A binder for this site on a flavin reductase from Rhodospirillales faces a mixed chemical problem. The surface combines aromatic and aliphatic side chains, many positive charges, and loops with exposed backbone groups. Any polar group the binder covers gives up water and needs a new partner.

The target sequence is: MNMNALYKLTLGLYILGCRDGKRPVGSVVDAVMQVAHKPWMIALSCTNGSYTKQCIDATREFSLSVLSKKVEPWIIANFGFQSSKKVDKWSITKYHVKDGLPYLDDNIATLKCEVVQSISYESNTLFLAEVVDCEDNKNEEPLTYNDYRAYFKQDVMDSFNKLKSAVKEKKMAEENKKDEGKHWVCLVCGYVYDGDVPFEELPEDWVCPLCGVGKDQFAYE

The starting design, an 86-residue helical minibinder, is: GLSERLEAKAAELEKLQRNFEDVYEFNLEYGGDPEDLRRRRAEARVILRRLEREFERAMEEGDVRRAEQVVEHYEREDDFFYWEQN

Here is the predicted structure of the unmutated complex.
Amino acid sequence: MNMNALYKLTLGLYILGCRDGKRPVGSVVDAVMQVAHKPWMIALSCTNGSYTKQCIDATREFSLSVLSKKVEPWIIANFGFQSSKKVDKWSITKYHVKDGLPYLDDNIATLKCEVVQSISYESNTLFLAEVVDCEDNKNEEPLTYNDYRAYFKQDVMDSFNKLKSAVKEKKMAEENKKDEGKHWVCLVCGYVYDGDVPFEELPEDWVCPLCGVGKDQFAYE
Amino acid sequence: GLSERLEAKAAELEKLQRNFEDVYEFNLEYGGDPEDLRRRRAEARVILRRLEREFERAMEEGDVRRAEQVVEHYEREDDFFYWEQN
Repeated sequence: MNMNALYKLTLGLYILGCRDGKRPVGSVVDAVMQVAHKPWMIALSCTNGSYTKQCIDATREFSLSVLSKKVEPWIIANFGFQSSKKVDKWSITKYHVKDGLPYLDDNIATLKCEVVQSISYESNTLFLAEVVDCEDNKNEEPLTYNDYRAYFKQDVMDSFNKLKSAVKEKKMAEENKKDEGKHWVCLVCGYVYDGDVPFEELPEDWVCPLCGVGKDQFAYE
Repeated sequence: GLSERLEAKAAELEKLQRNFEDVYEFNLEYGGDPEDLRRRRAEARVILRRLEREFERAMEEGDVRRAEQVVEHYEREDDFFYWEQN
């Protein structure tokens, strides 16, 4: 038995969108197939351990954004190499929400899907879903998993280093924003010191311009 | 030559191994659930270690086709691990 025979089956590459309450979540998926046209139905296979699979179990709906061969490689690293459980993957992407589901702006087509049935195996769950809305947005060649592996993956891995830097910078900016929210505030009247001179350098006899109390009645909040 | 093709596949496998650990370590530090990530990595490593042993046998036997098949399988298992974290 040679499992490499399975690689002769053709898979696409897509951004899966779903929601965790009102929070958008997303991932890369490849195992999508149209399975009926009355009604219009697709099958999606998700690994049982994925956070997006758990979200679909709860909401019974998901979106697909079909990727072009022209997609920026870092998008695949962002959605494919991080967990949706703790990371807001959509926050650094151009996307839009329609009927509560996220869609990548850079798509060639979109599908909105409602789950009719799910069938679970040891490693995966198969979602059978009705297509309830769709858009055909660009006439570009879709990215397949085989094209990704053969021609695209190296660029995606290279861009992962850039993604790591962007995540670190965002974390540093959030920490700086926390510090920038602090001001010297008069505890008596609520006046917020906004002068050009650092508060610590003000004369000891400086007083609050609103209520006249001394520096010892201010706190850094 | 045959030896050059085998060495190219060995280099490709080593890169796949490094990429797996880079993605795992980044998620452990910045985004993942550490307990879940360690468990999933351990599960993936069972399959990946078996494939590494198959690759070693292919290298010892000079079997280029088998080496290529093992590297392709290894890469797909890596992608299953990556997508599973989503």

Nothing here is measured in a lab: the structures are predicted, and each effect is judged from the modelled interface. Each round mutates the baseline, the best design so far. Mutated positions belong to the binder, and the residues they touch belong to the target.

## Round 1

What do R40H, E75W and W83T do together? In helix 2, Arg40 hydrogen-bonds to the target's Gly49 backbone. In helix 3, Glu75 forms salt bridges with Arg149 and Lys153, while Trp83 rests against Val28, Gly80, Phe81 and Tyr148 and hydrogen-bonds to Asp30.

Result: The combination is expected to hurt and is discarded. His40 has no lasting partner, Trp75 keeps only packing, and Thr83 touches just Thr47. Vacating a largely hydrophobic pocket is a plausible cause, though the other losses may contribute.

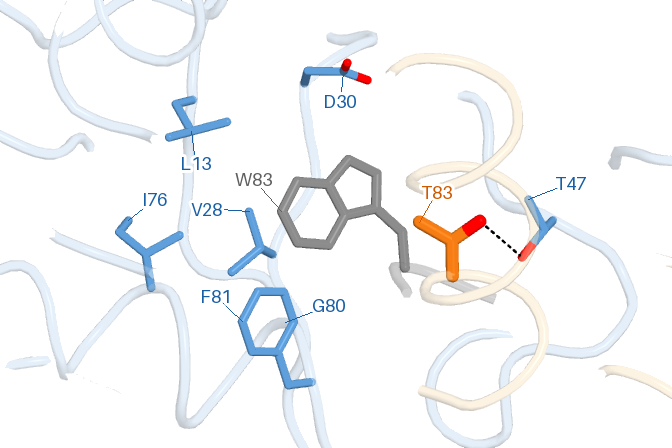
W83T near target Val28, Asp30 and Phe81, with the old side chain gray, the new one orange and target residues blue. Each close-up shows one of several predicted models, with close polar atoms joined by dashes; a bond that most other predictions lack is treated as absent in the text.

## Round 2

How does the starting design take E72R, W83F and E84G, all in helix 3? Glu72 contacts target Asn4 and Tyr7 and pairs with Arg149, Trp83 fills its pocket, and Glu84 leans on Thr47.

Result: The set is predicted to be neutral and is not kept. Arg72 sits near the like-charged Arg149, and Gly84 bonds to Thr47 through its backbone. Phe83 loses Asp30 and Phe81 but retains Val28, Gly80 and Tyr148, suggesting that a smaller aromatic ring can serve.

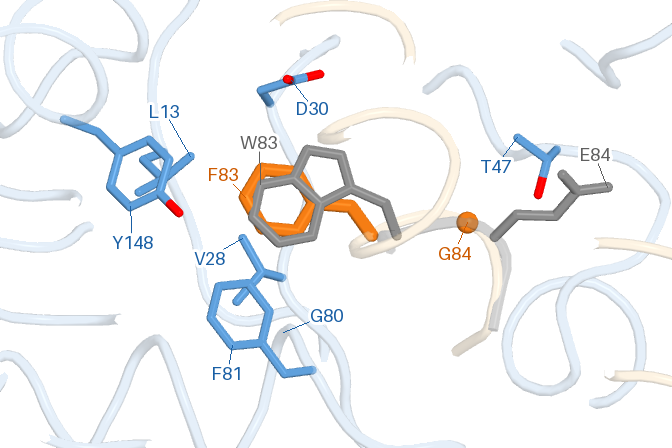
W83F and E84G with target Val28, Thr47 and Tyr148.

## Round 3

What follows from D22N and F26Y in helix 1? Asp22 grazes target Phe160, and Phe26 lies against Gln82, Phe160, Lys164 and Val167.

Result: The prediction shows no real change, so the baseline stands. Asn22 remains peripheral. Tyr26 adds a hydrogen bond to Gln82 but loses Val167, perhaps an even trade.

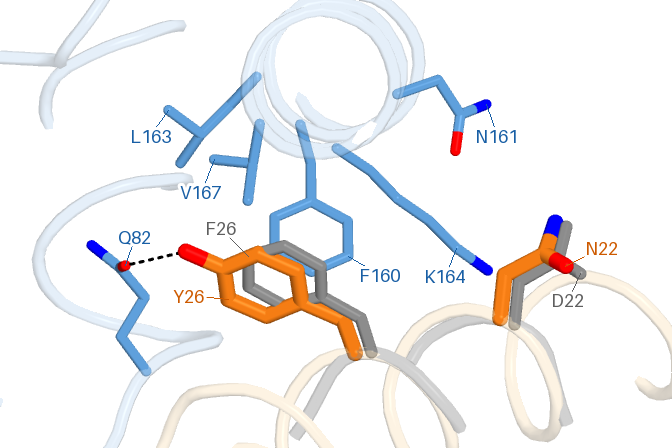
F26Y and D22N with target Gln82, Phe160, Lys164 and Val167.

## Round 4

What if F26Y is paired with N86G? Phe26 sits between target Gln82 and Phe160. Asn86, the last residue, touches Ser27 and hydrogen-bonds to Lys89 and the Tyr51 and Thr52 backbone.

Result: This pair comes out ahead in the prediction and becomes the baseline. Tyr26 again bonds to Gln82, Gly86 bonds to Ser50 and Thr52, and binder Glu84 reaches the Gly49 backbone. Round 3 hints that N86G matters more, perhaps because glycine lets the tail settle, but neither mutation is tested alone.

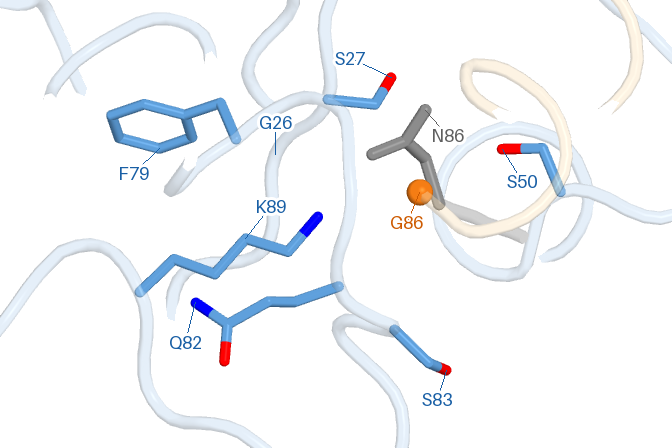
N86G with target Ser27, Ser50 and Lys89.

## Round 5

How do E75W and W83S fare? Glu75 pairs with target Arg149 and Lys153, and the Trp83 pocket now also includes Ile76.

Result: The variant falls far behind in the prediction and is dropped. Trp75 touches only Lys153, and Ser83 makes just a backbone bond to Thr47. As in round 1, the pocket is empty and binder Arg76 loses its salt bridge to target Asp30. Both rounds include E75W, so the blame cannot be divided.

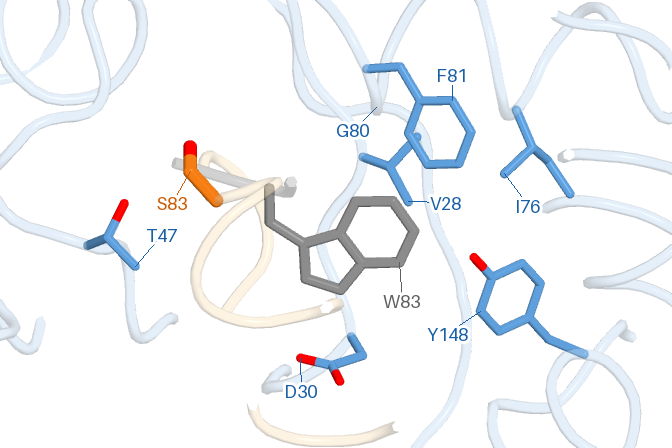
W83S with target Val28, Asp30, Ile76 and Phe81.

## Round 6

What is the effect of E72H with E84Q? Glu72 bonds to target Asn4 and Arg149, while Glu84 touches Thr47 and bonds to the Gly49 backbone.

Result: The two perform about like the baseline in silico and are set aside. His72 rests on Tyr7 and Arg149, and Gln84 keeps only Thr47. Neither negative charge seems essential, although new backbone bonds from binder Gly31 and Gln85 may compensate.

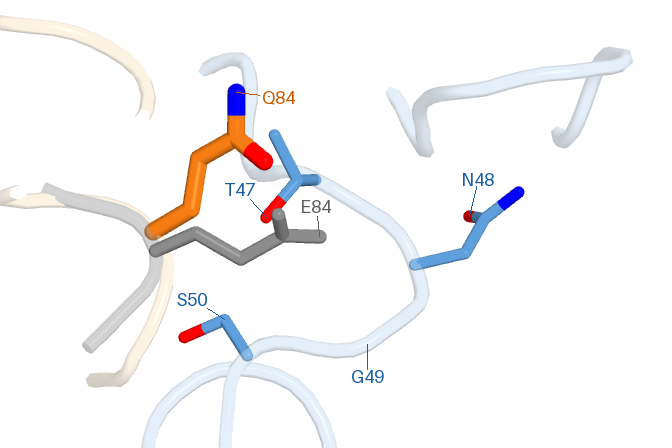
E84Q with target Thr47 and Gly49.

## Round 7

Where do D33N and E84L lead? Asp33, in a binder loop, forms a salt bridge with target Lys85, and Glu84 contacts Thr47 and Gly49.

Result: They are predicted to impair binding and are not retained. Asn33 finds no stable partner, and Leu84 touches only Thr47. Since Gln84 loses the same Gly49 bond without evident cost, the broken salt bridge or a greasy leucine beside a polar loop may be responsible.

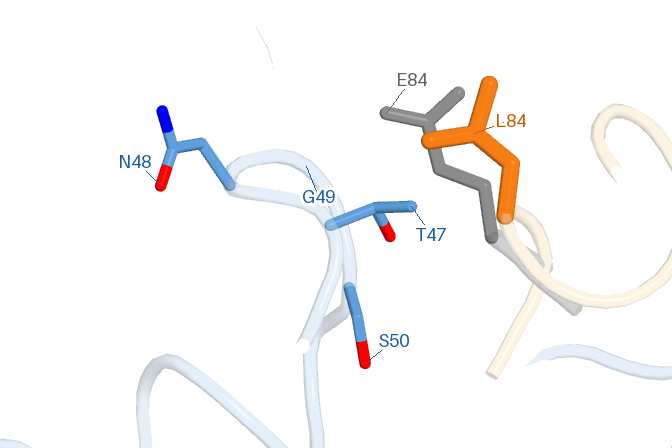
E84L with target Thr47, Asn48 and Gly49.

## Round 8

What happens with H73M and E75L in helix 3? His73 lies against target Met3 and Tyr7, and Glu75 holds its two salt bridges.

Result: The expected effect is negligible, and the baseline stays. Met73 keeps Tyr7. Leu75 lies along Arg149 and Lys153, whose long hydrocarbon stems may offer packing in place of charge pairing. This points toward Trp83 as the costlier loss in rounds 1 and 5.

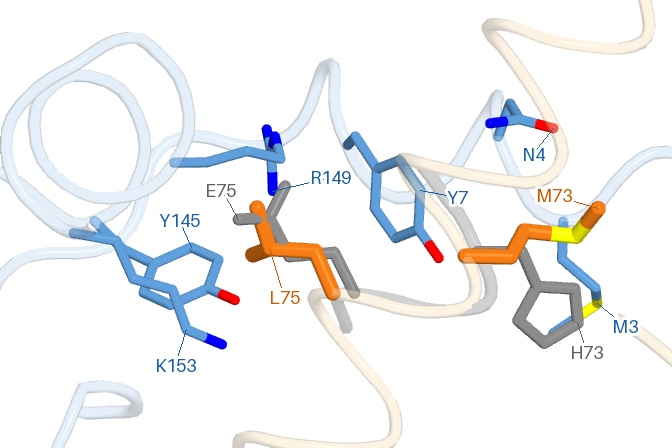
E75L and H73M with target Tyr7, Arg149 and Lys153.

## Round 9

How do E75T, F80Y and G86N combine? Glu75 pairs with target Arg149 and Lys153, Phe80 brushes Thr47, and Gly86 bonds to Ser50 and Thr52.

Result: The trio underperforms in silico and is abandoned. Thr75 keeps packing without salt bridges, and Tyr80 has no persistent contact. Asn86 recovers its earlier partners, while binder Glu84 loses its Gly49 bond. This fits a preference for Gly86, though threonine's poor helix propensity could also matter.

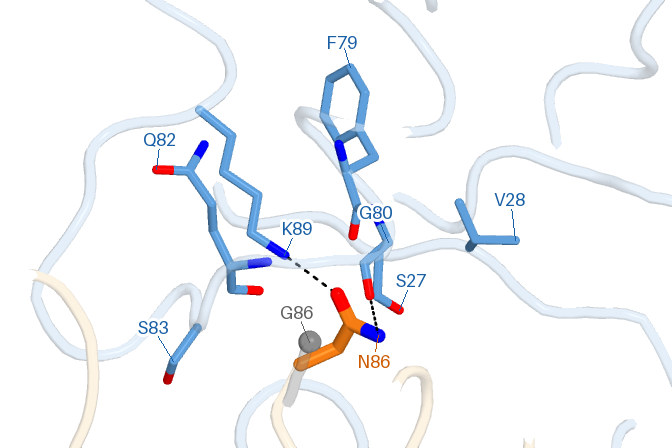
G86N with target Ser27, Gly80 and Lys89.

## Round 10

What comes of V23I, E77Q and E84G? Val23, in helix 1, touches target Phe81 and Phe160. Glu77 has no regular partner, and Glu84 contacts Thr47 and Gly49.

Result: The set is predicted to be beneficial, and all three carry forward. The larger Ile23 also reaches Met157, while Gln77 just skims Tyr7. Gly84 pairs backbone to backbone with Ser50, as binder Gln85 does with Tyr51 and binder Gly31 with Ser83. Fuller hydrophobic packing and a closer-fitting tail are both plausible reasons.

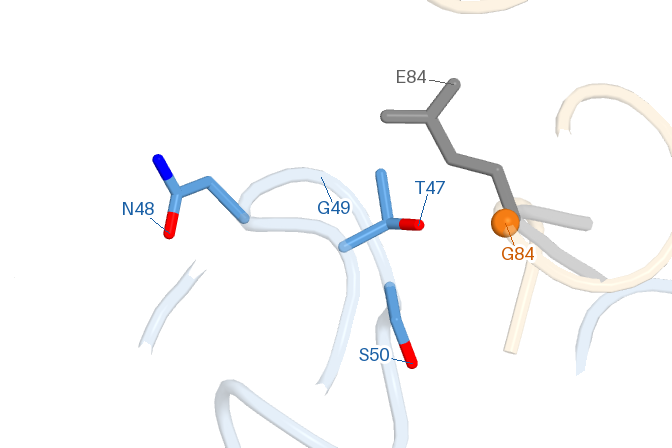
E84G with target Thr47, Gly49 and Ser50.

## Round 11

How does the new baseline respond to Q69D and E72R? Both Gln69 and Glu72 hydrogen-bond to target Asn4, and Glu72 also pairs with Arg149.

Result: Predicted binding is essentially unchanged, so neither is adopted. Asp69 still touches Asn4, and Arg72 lies on Tyr7 and Arg149. The lost bonds and neighbouring like charges may matter little because water can screen this edge of the interface.

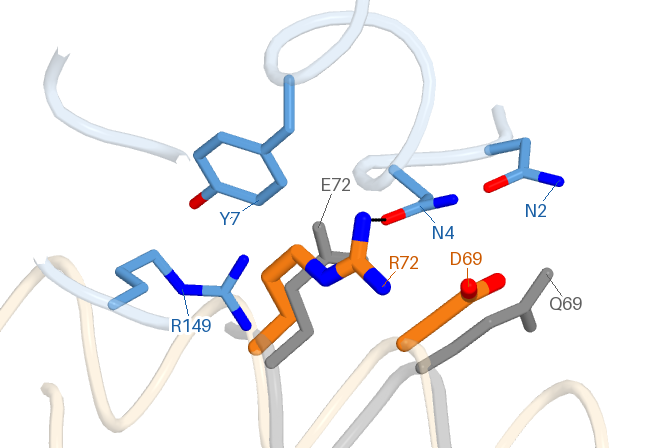
E72R and Q69D with target Asn4, Tyr7 and Arg149.

## Round 12

What do Y26L, Y30W and F80P bring? In helix 1, Tyr26 contacts target Gln82, Phe160, Lys164 and Val167, and Tyr30 covers Val167, Lys168 and Lys171. Phe80 scarcely meets Thr47.

Result: These mutations are predicted to be strongly deleterious and are discarded. Leu26 keeps only Phe160 and Lys164, Trp30 touches just Lys164, and Pro80 has no partner. Helix 1 loses much of its hold, and proline, lacking a backbone NH, may distort helix 3.

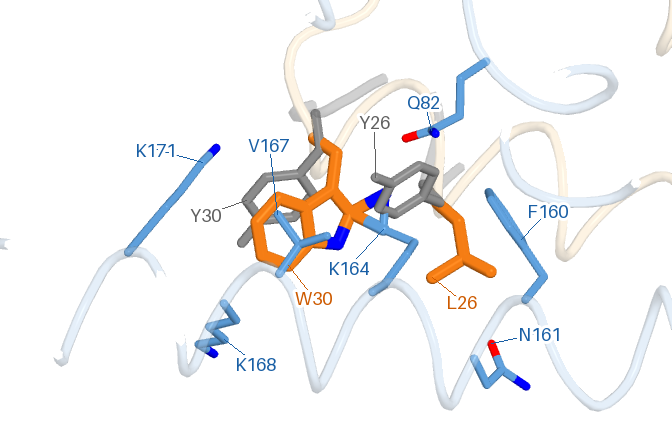
Y30W and Y26L with target Gln82, Phe160, Lys164 and Val167.

## Round 13

What about Y30E, D79Y and G86Y? Tyr30 lies along the target helix bearing Val167. Asp79, in helix 3, bonds to Tyr145 and pairs with Lys153. The Gly86 backbone now bonds to Thr52, Ser84 and Lys89.

Result: The combination is expected to hurt badly and is not kept. The binder shifts position, Glu30 and Tyr79 have no lasting contacts, and Tyr86 lands on Gly49 and Ser50. Losing two likely anchors while crowding the tail could explain the move.

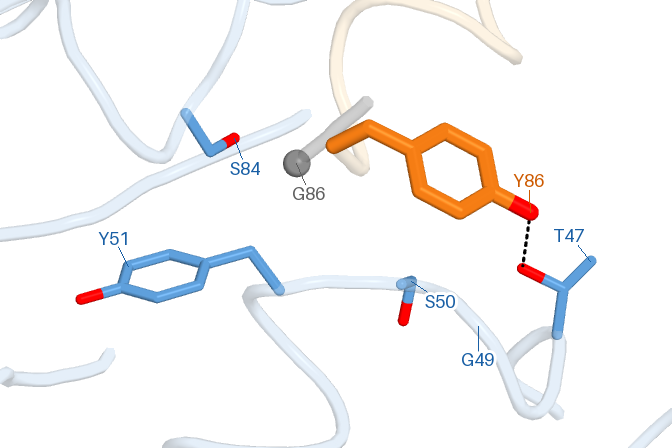
G86Y with target Gly49, Ser50 and Ser84, the old binder laid onto the new pose.

## Round 14

What do E72R and Q85M do? Glu72 bonds to target Asn4 and Arg149. Gln85, at the end of helix 3, hydrogen-bonds to Tyr51, Phe81 and Ser83.

Result: The pair comes out level in the prediction, leaving the baseline in place. Arg72 finds Asn146. Met85 trades the Phe81 bond for packing and keeps the backbone bonds to Tyr51 and Ser83, which may matter more than the side chain.

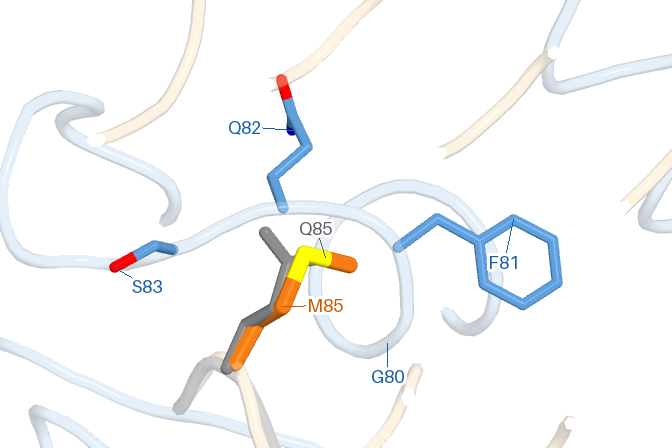
Q85M with target Phe81, Gln82 and Ser83.

## Round 15

And if E72R comes with D22S? Asp22 only grazes target Lys164, while Glu72 contacts Asn4, Tyr7 and Arg149.

Result: This too is predicted to be neutral and is left behind. Ser22 bonds to Lys164 and Arg72 to Asn146. Exposed hydrogen bonds like these probably gain little over bonds to water.

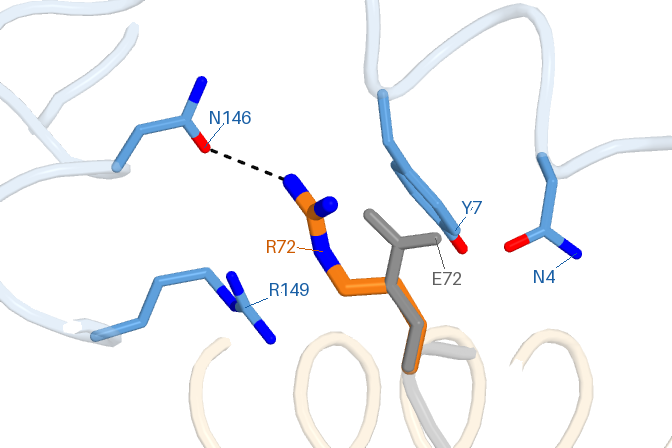
E72R with target Asn4, Tyr7, Asn146 and Arg149.

## Round 16

How do E72D, R76Y and G84T play out in helix 3? Glu72 contacts target Asn4, Tyr7 and Arg149. Arg76 lies against Tyr7 and Tyr145 and pairs with Asp30, and Gly84 bonds to Ser50.

Result: The variant comes out behind in the prediction and is dropped. Asp72 keeps only Arg149, Tyr76 keeps its packing but loses the salt bridge, and Thr84 turns to Thr47 and Gly49. Backbone bonds to Ser50, Tyr51 and Ser83 disappear. Given the tolerance at position 72, the other two mutations are likelier causes.

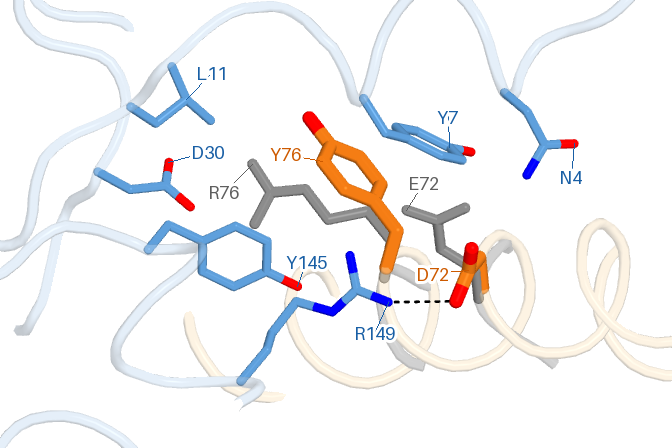
R76Y and E72D with target Tyr7, Asp30, Tyr145 and Arg149.

## Round 17

What is the outcome of I23E, E72N and G84N? Ile23 sits among target Phe81, Met157 and Phe160, Glu72 pairs with Arg149, and Gly84 bonds to Ser50.

Result: The changes are predicted to impair binding and are not adopted. Glu23 gains a salt bridge to Lys164 but loses Phe81, Asn72 bonds to Asn4 and Arg149, and Asn84 swaps Ser50 for Thr47. A charge in a hydrophobic patch and a looser tail may outweigh the new ion pair.

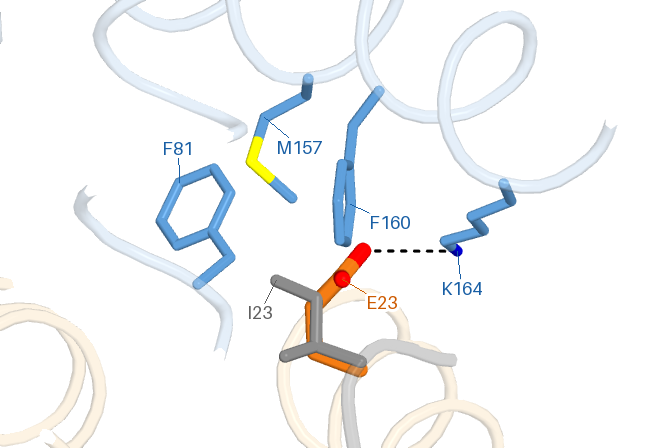
I23E with target Phe81, Met157, Phe160 and Lys164.

## What the predictions favor

The best design is that of round 10, carrying V23I, F26Y, E77Q, E84G and N86G. It far outperforms the starting design in silico, with a confidently modelled interface.

Its sequence is: GLSERLEAKAAELEKLQRNFEDIYEYNLEYGGDPEDLRRRRAEARVILRRLEREFERAMEEGDVRRAEQVVEHYERQDDFFYWGQG

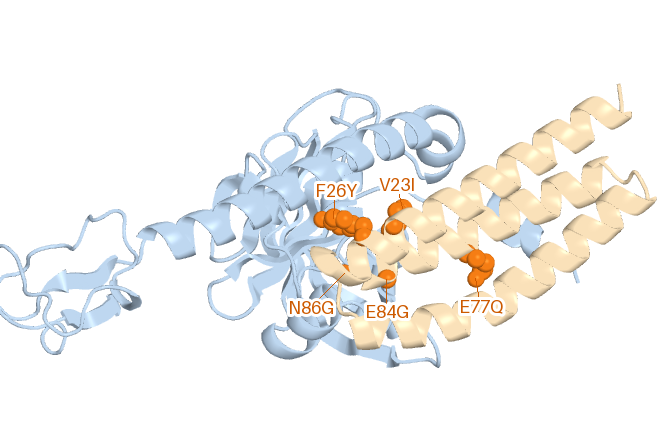
The final complex, with the target pale blue, the binder pale orange and side chains that differ from the start as orange spheres.

Because mutations come in groups, these preferences are inferences. In helix 1, the predictions favor a hydrophobic residue at binder position 23 against target Phe81, Met157 and Phe160, with tyrosine or phenylalanine at 26 and tyrosine at 30 along the target's last helix. In helix 3, they favor an aromatic ring at 83 in the pocket around target Val28 and Tyr148, and glycine at 84 and 86, where the backbone does the bonding.

Binder Asp33, Arg76 and Asp79 appear worth keeping for their salt bridges to target Lys85, Asp30 and Lys153, respectively. Binder positions 22, 69, 72, 73 and 85 tolerate the substitutions tried, and 75 accepts leucine. The predictions argue against small polar residues at 83, a charge at 23, proline within helix 3 and bulk at the end of the chain.